# Mutating a minibinder against a DUF4232 domain-containing protein

The target is a DUF4232 domain-containing protein from Allobranchiibius.

Target sequence: MDGAAGSAYYTVRLRNDGHATCTLDGYPGVSLVGANGVQLGHSADRNPAGTSRTVTLAEGAATTFIVQVADAGNYSSGQCRPTAARGFRIYPPGSTQAIFLSRSGITGCAGATVHQLTVGPVGYNPS

Starting binder: SEEDEDELIVYINRYPDENGNMVLDPYDEEQMKEVLEDIKEDLTEEQKKELEEAIAKGDPRRFYEIIERIYLQ

This is the structural model for those sequences.
């Protein structure tokens, strides 16, 4: 059974382009959004295998986190209500300000109870 | 082994503002043009003009501020 047919994985890179060192600790908040920012499905569940650590980013440094997106085809059409996503809404760990990451080619599930997304903590890269 | 997973690496270069908030990559003209093409059906004519102007001025901060108003209300 090809497990890759069930999910796509996105490595999201956060780079500090500012003039001062910044810190990040824990899990980002992640949702898919469609046209006009309408949220598609449930926000991402936290991957329990990850261990969060404080990440300190000097000017120009970057960290990453992984978002797993279950294939919309894993769900019935009635449950999923497939809808084209426009990208991700991301809250960096500990932030109340979101970031929009544009990404085409993802089919989201408009069904609000569908848990299509799982997110890992910043700085953890199991590969 | 990678044969069991699809991996897509998306680079989003962000920088914090003076308060430490992270933002998207401040300059990637080709990426900004691709974003604009991908979302154009969601835009009013005024929003399209504002985004085109931000690209032309090389002002990615302005570009992504406009985008965030649309998608992060």
């Amino acid at each position: 059974m090809d497990g890759a047919a069930g999910s796509a994985y996105y490595t999201v890179r956060l780079r500090n382009d500012g003039h001062a060192t910044c810190t990040l600790d824990g899990y980002p908040g992640v949702s898919l959004v469609g046209a006009n920012g309408v949220q598609l499905g449930h926000s991402a569940d936290r991957n329990p295998a990850g261990t969060s650590r404080t990440v300190t980013l000097a000017e120009g440094a970057a960290t990453t986190f992984i978002v797993q997106v279950a294939d919309a085809g894993n769900y019935s059409s009635g449950q999923c209500r497939p809808t084209a996503a426009r990208g991700f809404r991301i809250y960096p760990p500990g932030s109340t300000q979101a970031i929009f990451l544009s990404r085409s080619g993802i089919t989201g599930c408009a069904g609000a109870t569908v848990h299509q997304l799982t997110v890992g903590p910043v700085g953890y890269n199991p590969s | 082994s990678e044969e069991d997973e699809d991996e897509l690496i998306v680079y989003i270069n962000r920088y914090p503002d003076e308060n430490g908030n992270m933002v998207l990559d401040p300059y990637d003209e080709e990426q900004m043009k691709e974003v604009l093409e991908d979302i154009k059906e969601d835009l009013t004519e005024e929003q399209k003009k504002e985004l085109e102007e931000a690209i032309a001025k090389g002002d990615p901060r302005r570009f992504y501020e406009i985008i965030e108003r649309i998608y992060l209300q």

All structures, and all gains, losses and ties in binding, are computed rather than measured.

## Y71Q

Binder Tyr71, in helix 3, rests against the target's Asn36, Gly37, Arg86 and Phe100. If Y71Q is made, the binder is predicted to bind worse, so the starting design remains the current lead. The variant has no reliable pose. Glutamine probably cannot replace the broad surface of an aromatic ring.

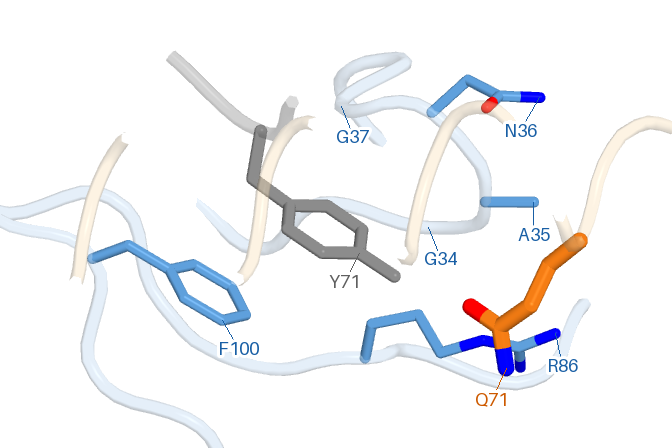
Y71Q laid onto the earlier pose near target Asn36, Arg86 and Phe100, with the old side chain gray, the new one orange and target residues blue. Dashes in these pictures mark polar contacts in a single prediction; the text follows the consensus of the predictions, so the two can differ.

## L72F

Binder loop residue Leu72 touches target Arg89, Ala98, Ile99 and Phe100. There is reason to expect that L72F makes binding weaker, and it is dropped. No dependable pose emerges. Phenylalanine is also hydrophobic, but its rigid ring may fit this spot poorly.

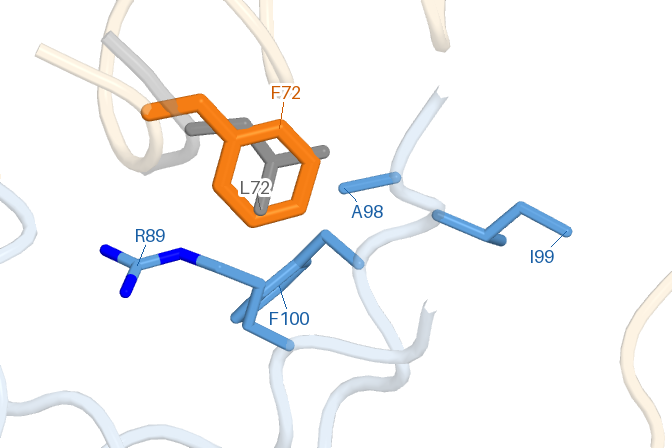
L72F beside target Arg89, Ala98, Ile99 and Phe100.

## P26W and L72F

Binder Pro26, in a loop, grazes target Asp17, while Leu72 lies against the target's Arg89 and Ala98 to Phe100. Carrying P26W and L72F, the binder is predicted to bind worse than the current lead, which stays. The pose is again uncertain. L72F is unfavorable alone, so this says little about tryptophan.

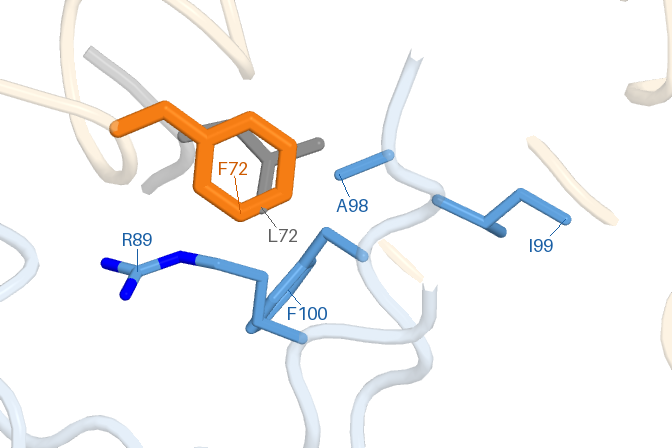
L72F in the double variant, with target Arg89, Ile99 and Phe100.

## D38I

Binder Asp38, in helix 1, only brushes target Ser104. If D38I is made, the binder is expected to bind better, and this variant becomes the current lead. Ile38 packs against target Arg86, Ser102, Arg103 and Ser104. Arginine has a hydrocarbon stem beneath its charged tip, and isoleucine's shape probably suits such a surface.

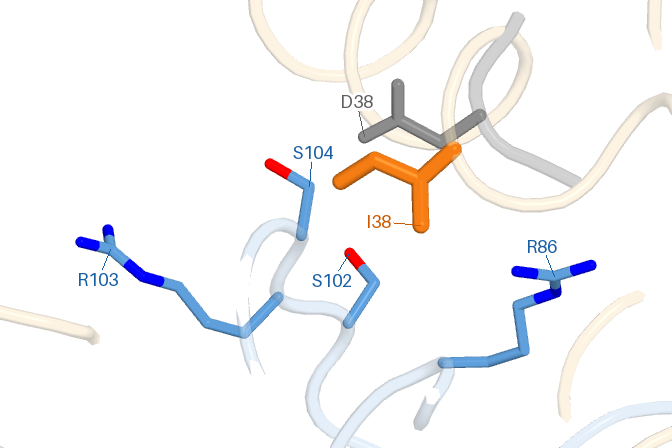
D38I among target Arg86, Ser102, Arg103 and Ser104.

## V35T

Binder Val35, also in helix 1, contacts target Ser102. There is reason to expect that V35T strengthens binding, and it is carried forward. Thr35 keeps the packing and adds a hydrogen bond to that serine. Threonine is shaped much like valine, so the likely benefit is a well-placed hydroxyl with little change in bulk.

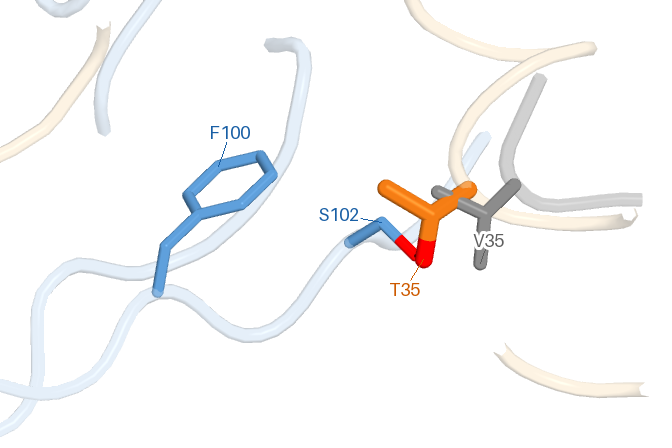
V35T next to target Phe100 and Ser102.

## D6N, I9E and I12L

Binder loop residue Asp6 has marginal contact with target Thr11 and Arg103. In binder strand 1, Ile9 touches target Arg13, while Ile12 makes backbone hydrogen bonds with target Arg15 and Asp17 and packs against Asn16, Leu24, Pro92 and Ile99. Carrying D6N, I9E and I12L, the binder is predicted to bind better than the current lead and replaces it.

Asn6 pairs its backbone with target Tyr9 and Thr11, touches Tyr10 and hydrogen bonds to Arg103. Glu9 adds a salt bridge to target Arg15. Leu12 sits against target Leu14, Arg15, Asn16 and Pro92. Longer strand pairing and complementary charge may both help, but no single mutation can be credited.

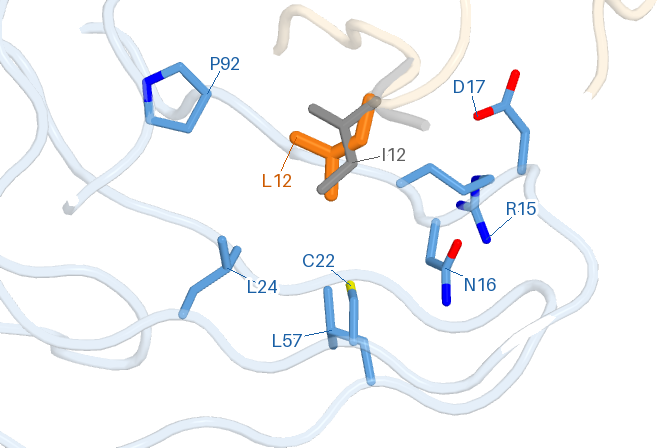
I12L with target Arg15, Asn16, Leu24 and Pro92.

## V10I

Binder Val10, in strand 1, makes backbone hydrogen bonds with target Arg13 and Arg15 and touches Leu14 and Ile99. If V10I is made, the binder is predicted to bind worse, so valine stays. Ile10 keeps those contacts and also reaches target Val12, Ile90 and Leu101, while binder Leu12 loses target Asn16. The extra methyl group may crowd the paired strands.

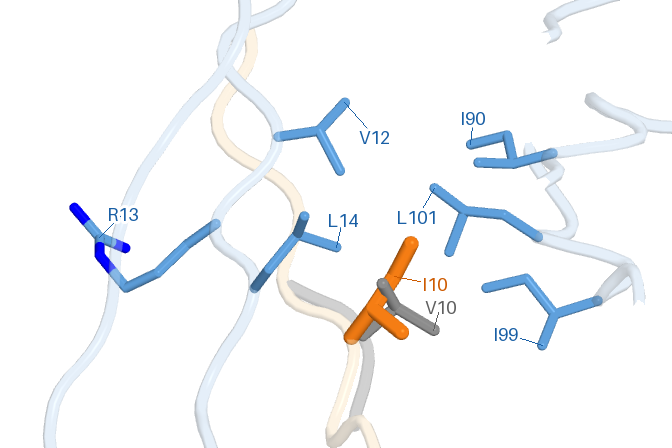
V10I among target Val12, Leu14, Ile90, Ile99 and Leu101.

## E18R

Binder Glu18, in a loop, scarcely reaches target Gln97. There is reason to expect that E18R makes binding much weaker, and it is discarded. No reliable pose is found. The charge reversal may matter, but so faint a contact does not explain the loss.

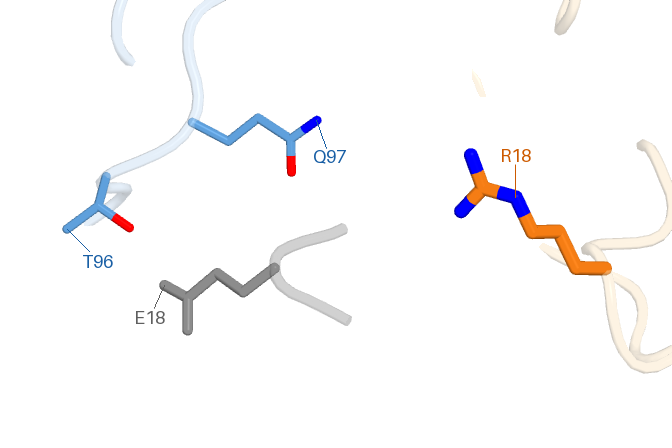
E18R laid onto the earlier pose near target Thr96 and Gln97.

## L12G

Binder Leu12 packs against target Leu14, Arg15, Asn16 and Pro92, and pairs its backbone with Arg15. Carrying L12G, the binder is predicted to bind far worse than the current lead, which is retained. The pose shifts, Gly12 only skims target Leu14, and binder Val10 loses its backbone bond to target Arg15. A hydrophobic side chain here probably anchors the strand.

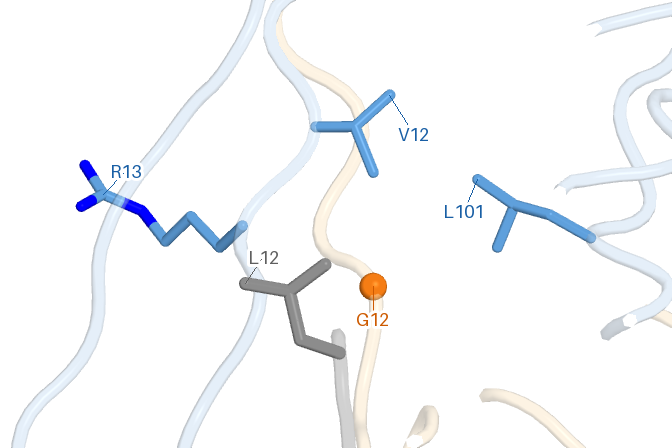
L12G with the old binder laid onto the new pose, showing target Val12, Arg13 and Leu101.

## I38L

Binder Ile38 lies against the target's Arg86 and Ser102 to Ser104. If I38L is made, the binder is expected to bind far worse, so isoleucine stays. Leu38 touches the same residues, but binder Ile39 loses target Phe100 and binder Glu41 loses its salt bridge to target Arg86. Leucine's different branching may nudge the helix out of place.

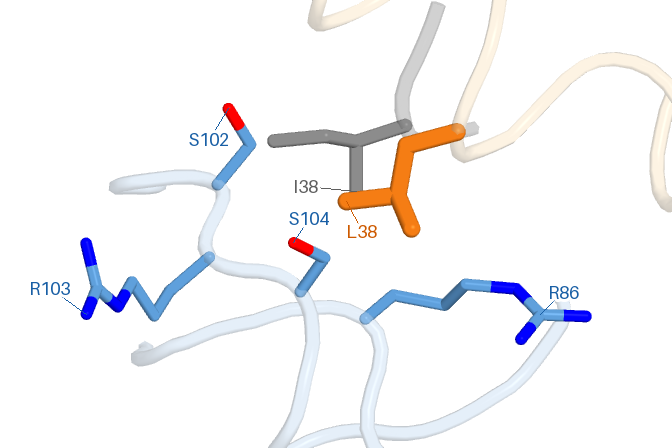
I38L against target Arg86, Ser102, Arg103 and Ser104.

## E7Y and E18V

Binder Glu7, in strand 1, lightly touches target Thr11 and Arg13, and Glu18 grazes target Gln97. There is reason to expect that E7Y with E18V weakens binding, and neither is kept. Tyr7 packs against both target residues and hydrogen bonds to Arg13, while Val18 has no lasting contact. Binder Leu12, Asn13 and Glu41 lose interactions, which may outweigh the gains, though the two mutations cannot be separated.

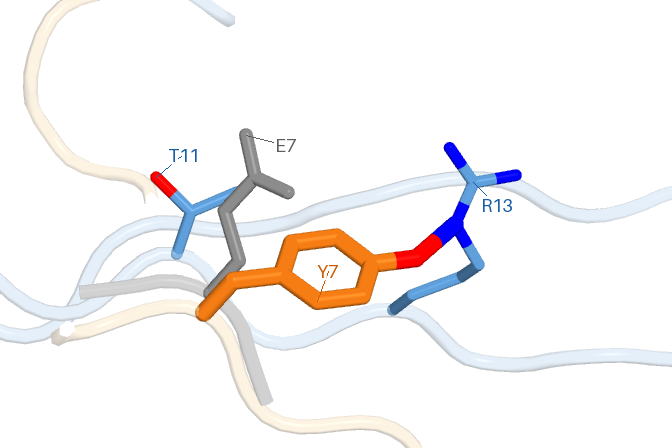
E7Y beside target Thr11 and Arg13.

## V10I, L12N and D17E

Binder Val10 and Leu12 hold strand 1 along the target's Arg13 to Asn16, and binder loop residue Asp17 brushes target Gln97. Carrying V10I, L12N and D17E, the binder is predicted to bind far worse than the current lead and is set aside. The pose changes, and none of the new residues keeps steady contact. Losing the hydrophobic anchor at position 12 is a plausible cause, but V10I is also unfavorable alone.

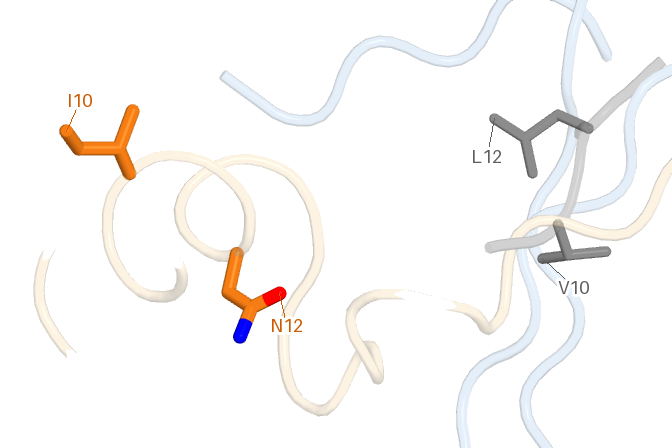
L12N and V10I with the old binder laid onto the new pose, where no target residue is close enough to draw.

## L8I and L72T

Binder Leu8, in strand 1, touches target Tyr10, Phe88 and Leu101 and pairs its backbone with Thr11 and Arg13. Binder Leu72 covers the target's Arg89 and Ala98 to Phe100. If L8I and L72T are made, the binder is predicted to bind far worse, so both leucines stay. The variant lacks a trustworthy pose. Either altered branching at position 8 or a smaller, polar residue at 72 could spoil the hydrophobic packing.

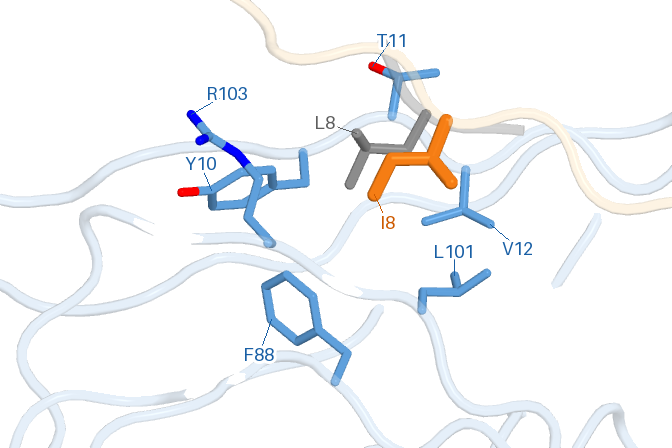
L8I near target Tyr10, Phe88 and Leu101.

## E18D

Binder Glu18 makes only glancing contact with target Gln97. There is reason to expect that E18D makes binding weaker, and it is not adopted. Asp18 has no stable contact, and binder Asn13 trades a hydrogen bond to target Gly18 for one to Asn16. Because the charge is unchanged, length or loop geometry may matter, though the contacts leave the cause unclear.

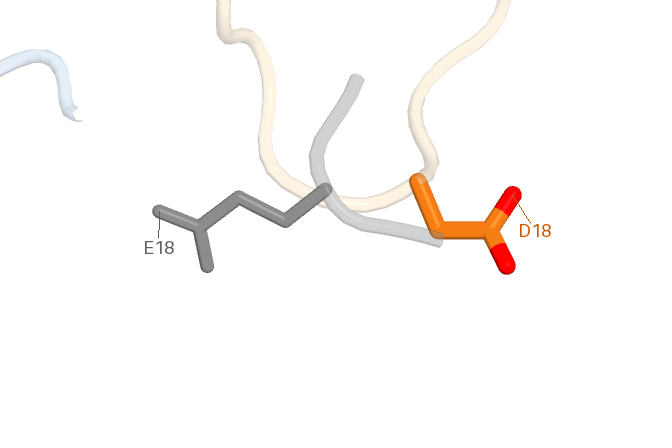
E18D with the old binder laid onto the new pose, with no target residue near enough to draw.

## E7D and D17N

Binder Glu7 skims target Thr11 and Arg13, and binder Asp17 just reaches target Gln97. Carrying E7D and D17N, the binder is predicted to bind far worse than the current lead, which stands. No dependable pose results. Aspartate is a poor strand former, which might contribute, but these slight contacts cannot account for the drop.

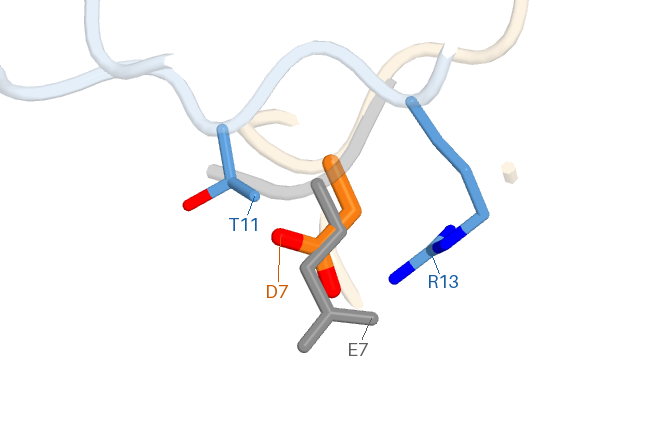
E7D near target Thr11 and Arg13.

## E7L and N13G

Binder Glu7 sits loosely by target Thr11 and Arg13, while binder loop residue Asn13 touches and hydrogen bonds to target Asp17 and Gly18. If E7L and N13G are made, the binder is expected to bind better, and this variant becomes the current lead.

Leu7 packs against target Thr11 and Arg13, whereas Gly13 gives up most of its contact. Binder Glu9 gains a salt bridge to target Arg13, and Leu12 gains a backbone bond to target Asp17. Glycine's flexibility may let the strand pair further while leucine improves packing, but neither is tested alone.

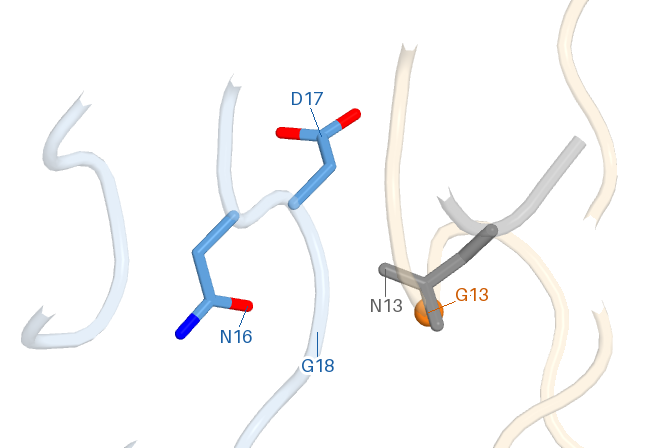
N13G beside target Asn16, Asp17 and Gly18.

## V10I with Leu7 and Gly13 present

Binder Val10 now touches target Leu14, Ile99 and Leu101, still pairing with Arg13 and Arg15. There is reason to expect that V10I makes binding much weaker here, so valine is retained. Ile10 again reaches target Val12 and Ile90, but binder Leu12 loses its backbone bonds to target Asp17 and Gly18. As before, added bulk seems to disturb the strand farther along.

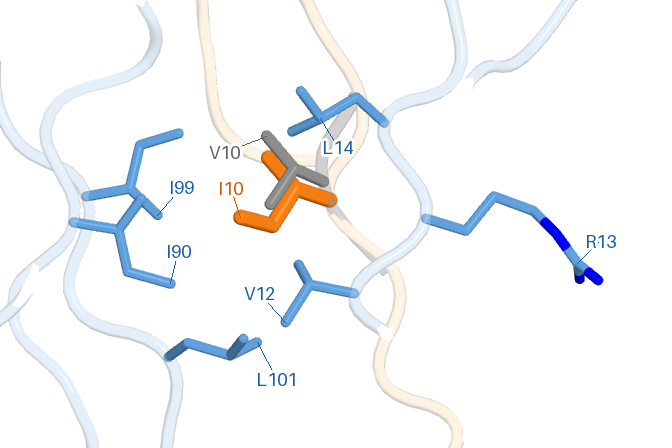
V10I with target Val12, Leu14, Ile90, Ile99 and Leu101.

## The final design

The best design carries D6N, E7L, I9E, I12L, N13G, V35T and D38I. It has a confidently modelled interface and is predicted to bind far better than the start.

Final binder: SEEDENLLEVYLGRYPDENGNMVLDPYDEEQMKETLEIIKEDLTEEQKKELEEAIAKGDPRRFYEIIERIYLQ

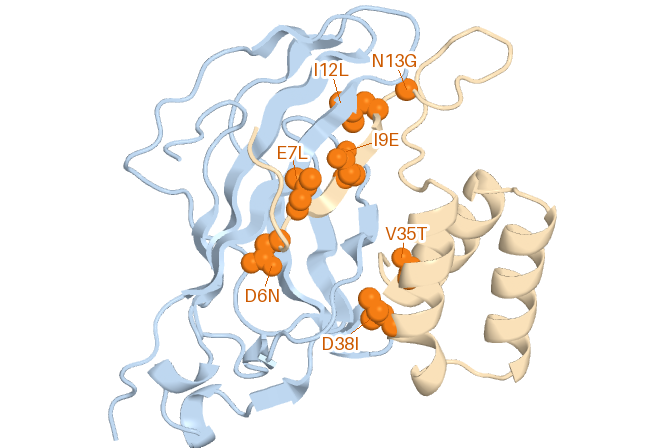
The whole final complex, with the target pale blue, the binder pale orange and side chains that differ from the start as orange spheres.

## What this target wants

The predictions favor a binder strand that pairs with the target's backbone from Thr11 to Gly18. On the binder, they favor closely fitted hydrophobic residues: Leu8 against target Phe88 and Leu101, Val10 against Leu14 and Ile99, and Leu12 against Arg15 and Leu24. Binder Asn6, Leu7, Glu9 and Gly13 are supported only as parts of combinations.

Around target Arg86 and Phe100 to Ser104, the predictions favor a small hydrogen-bonding side chain at binder position 35, isoleucine at 38, an aromatic ring at 71 and leucine at 72. Binder Glu41 and Asp42 supply salt bridges to target Arg86.

At binder positions, the predictions argue against extra bulk at 10, glycine at 12, leucine at 38, glutamine at 71, phenylalanine at 72 and replacing Glu18. Shape appears to matter as much as chemical class, and a side chain that touches more of the target can still lower predicted binding.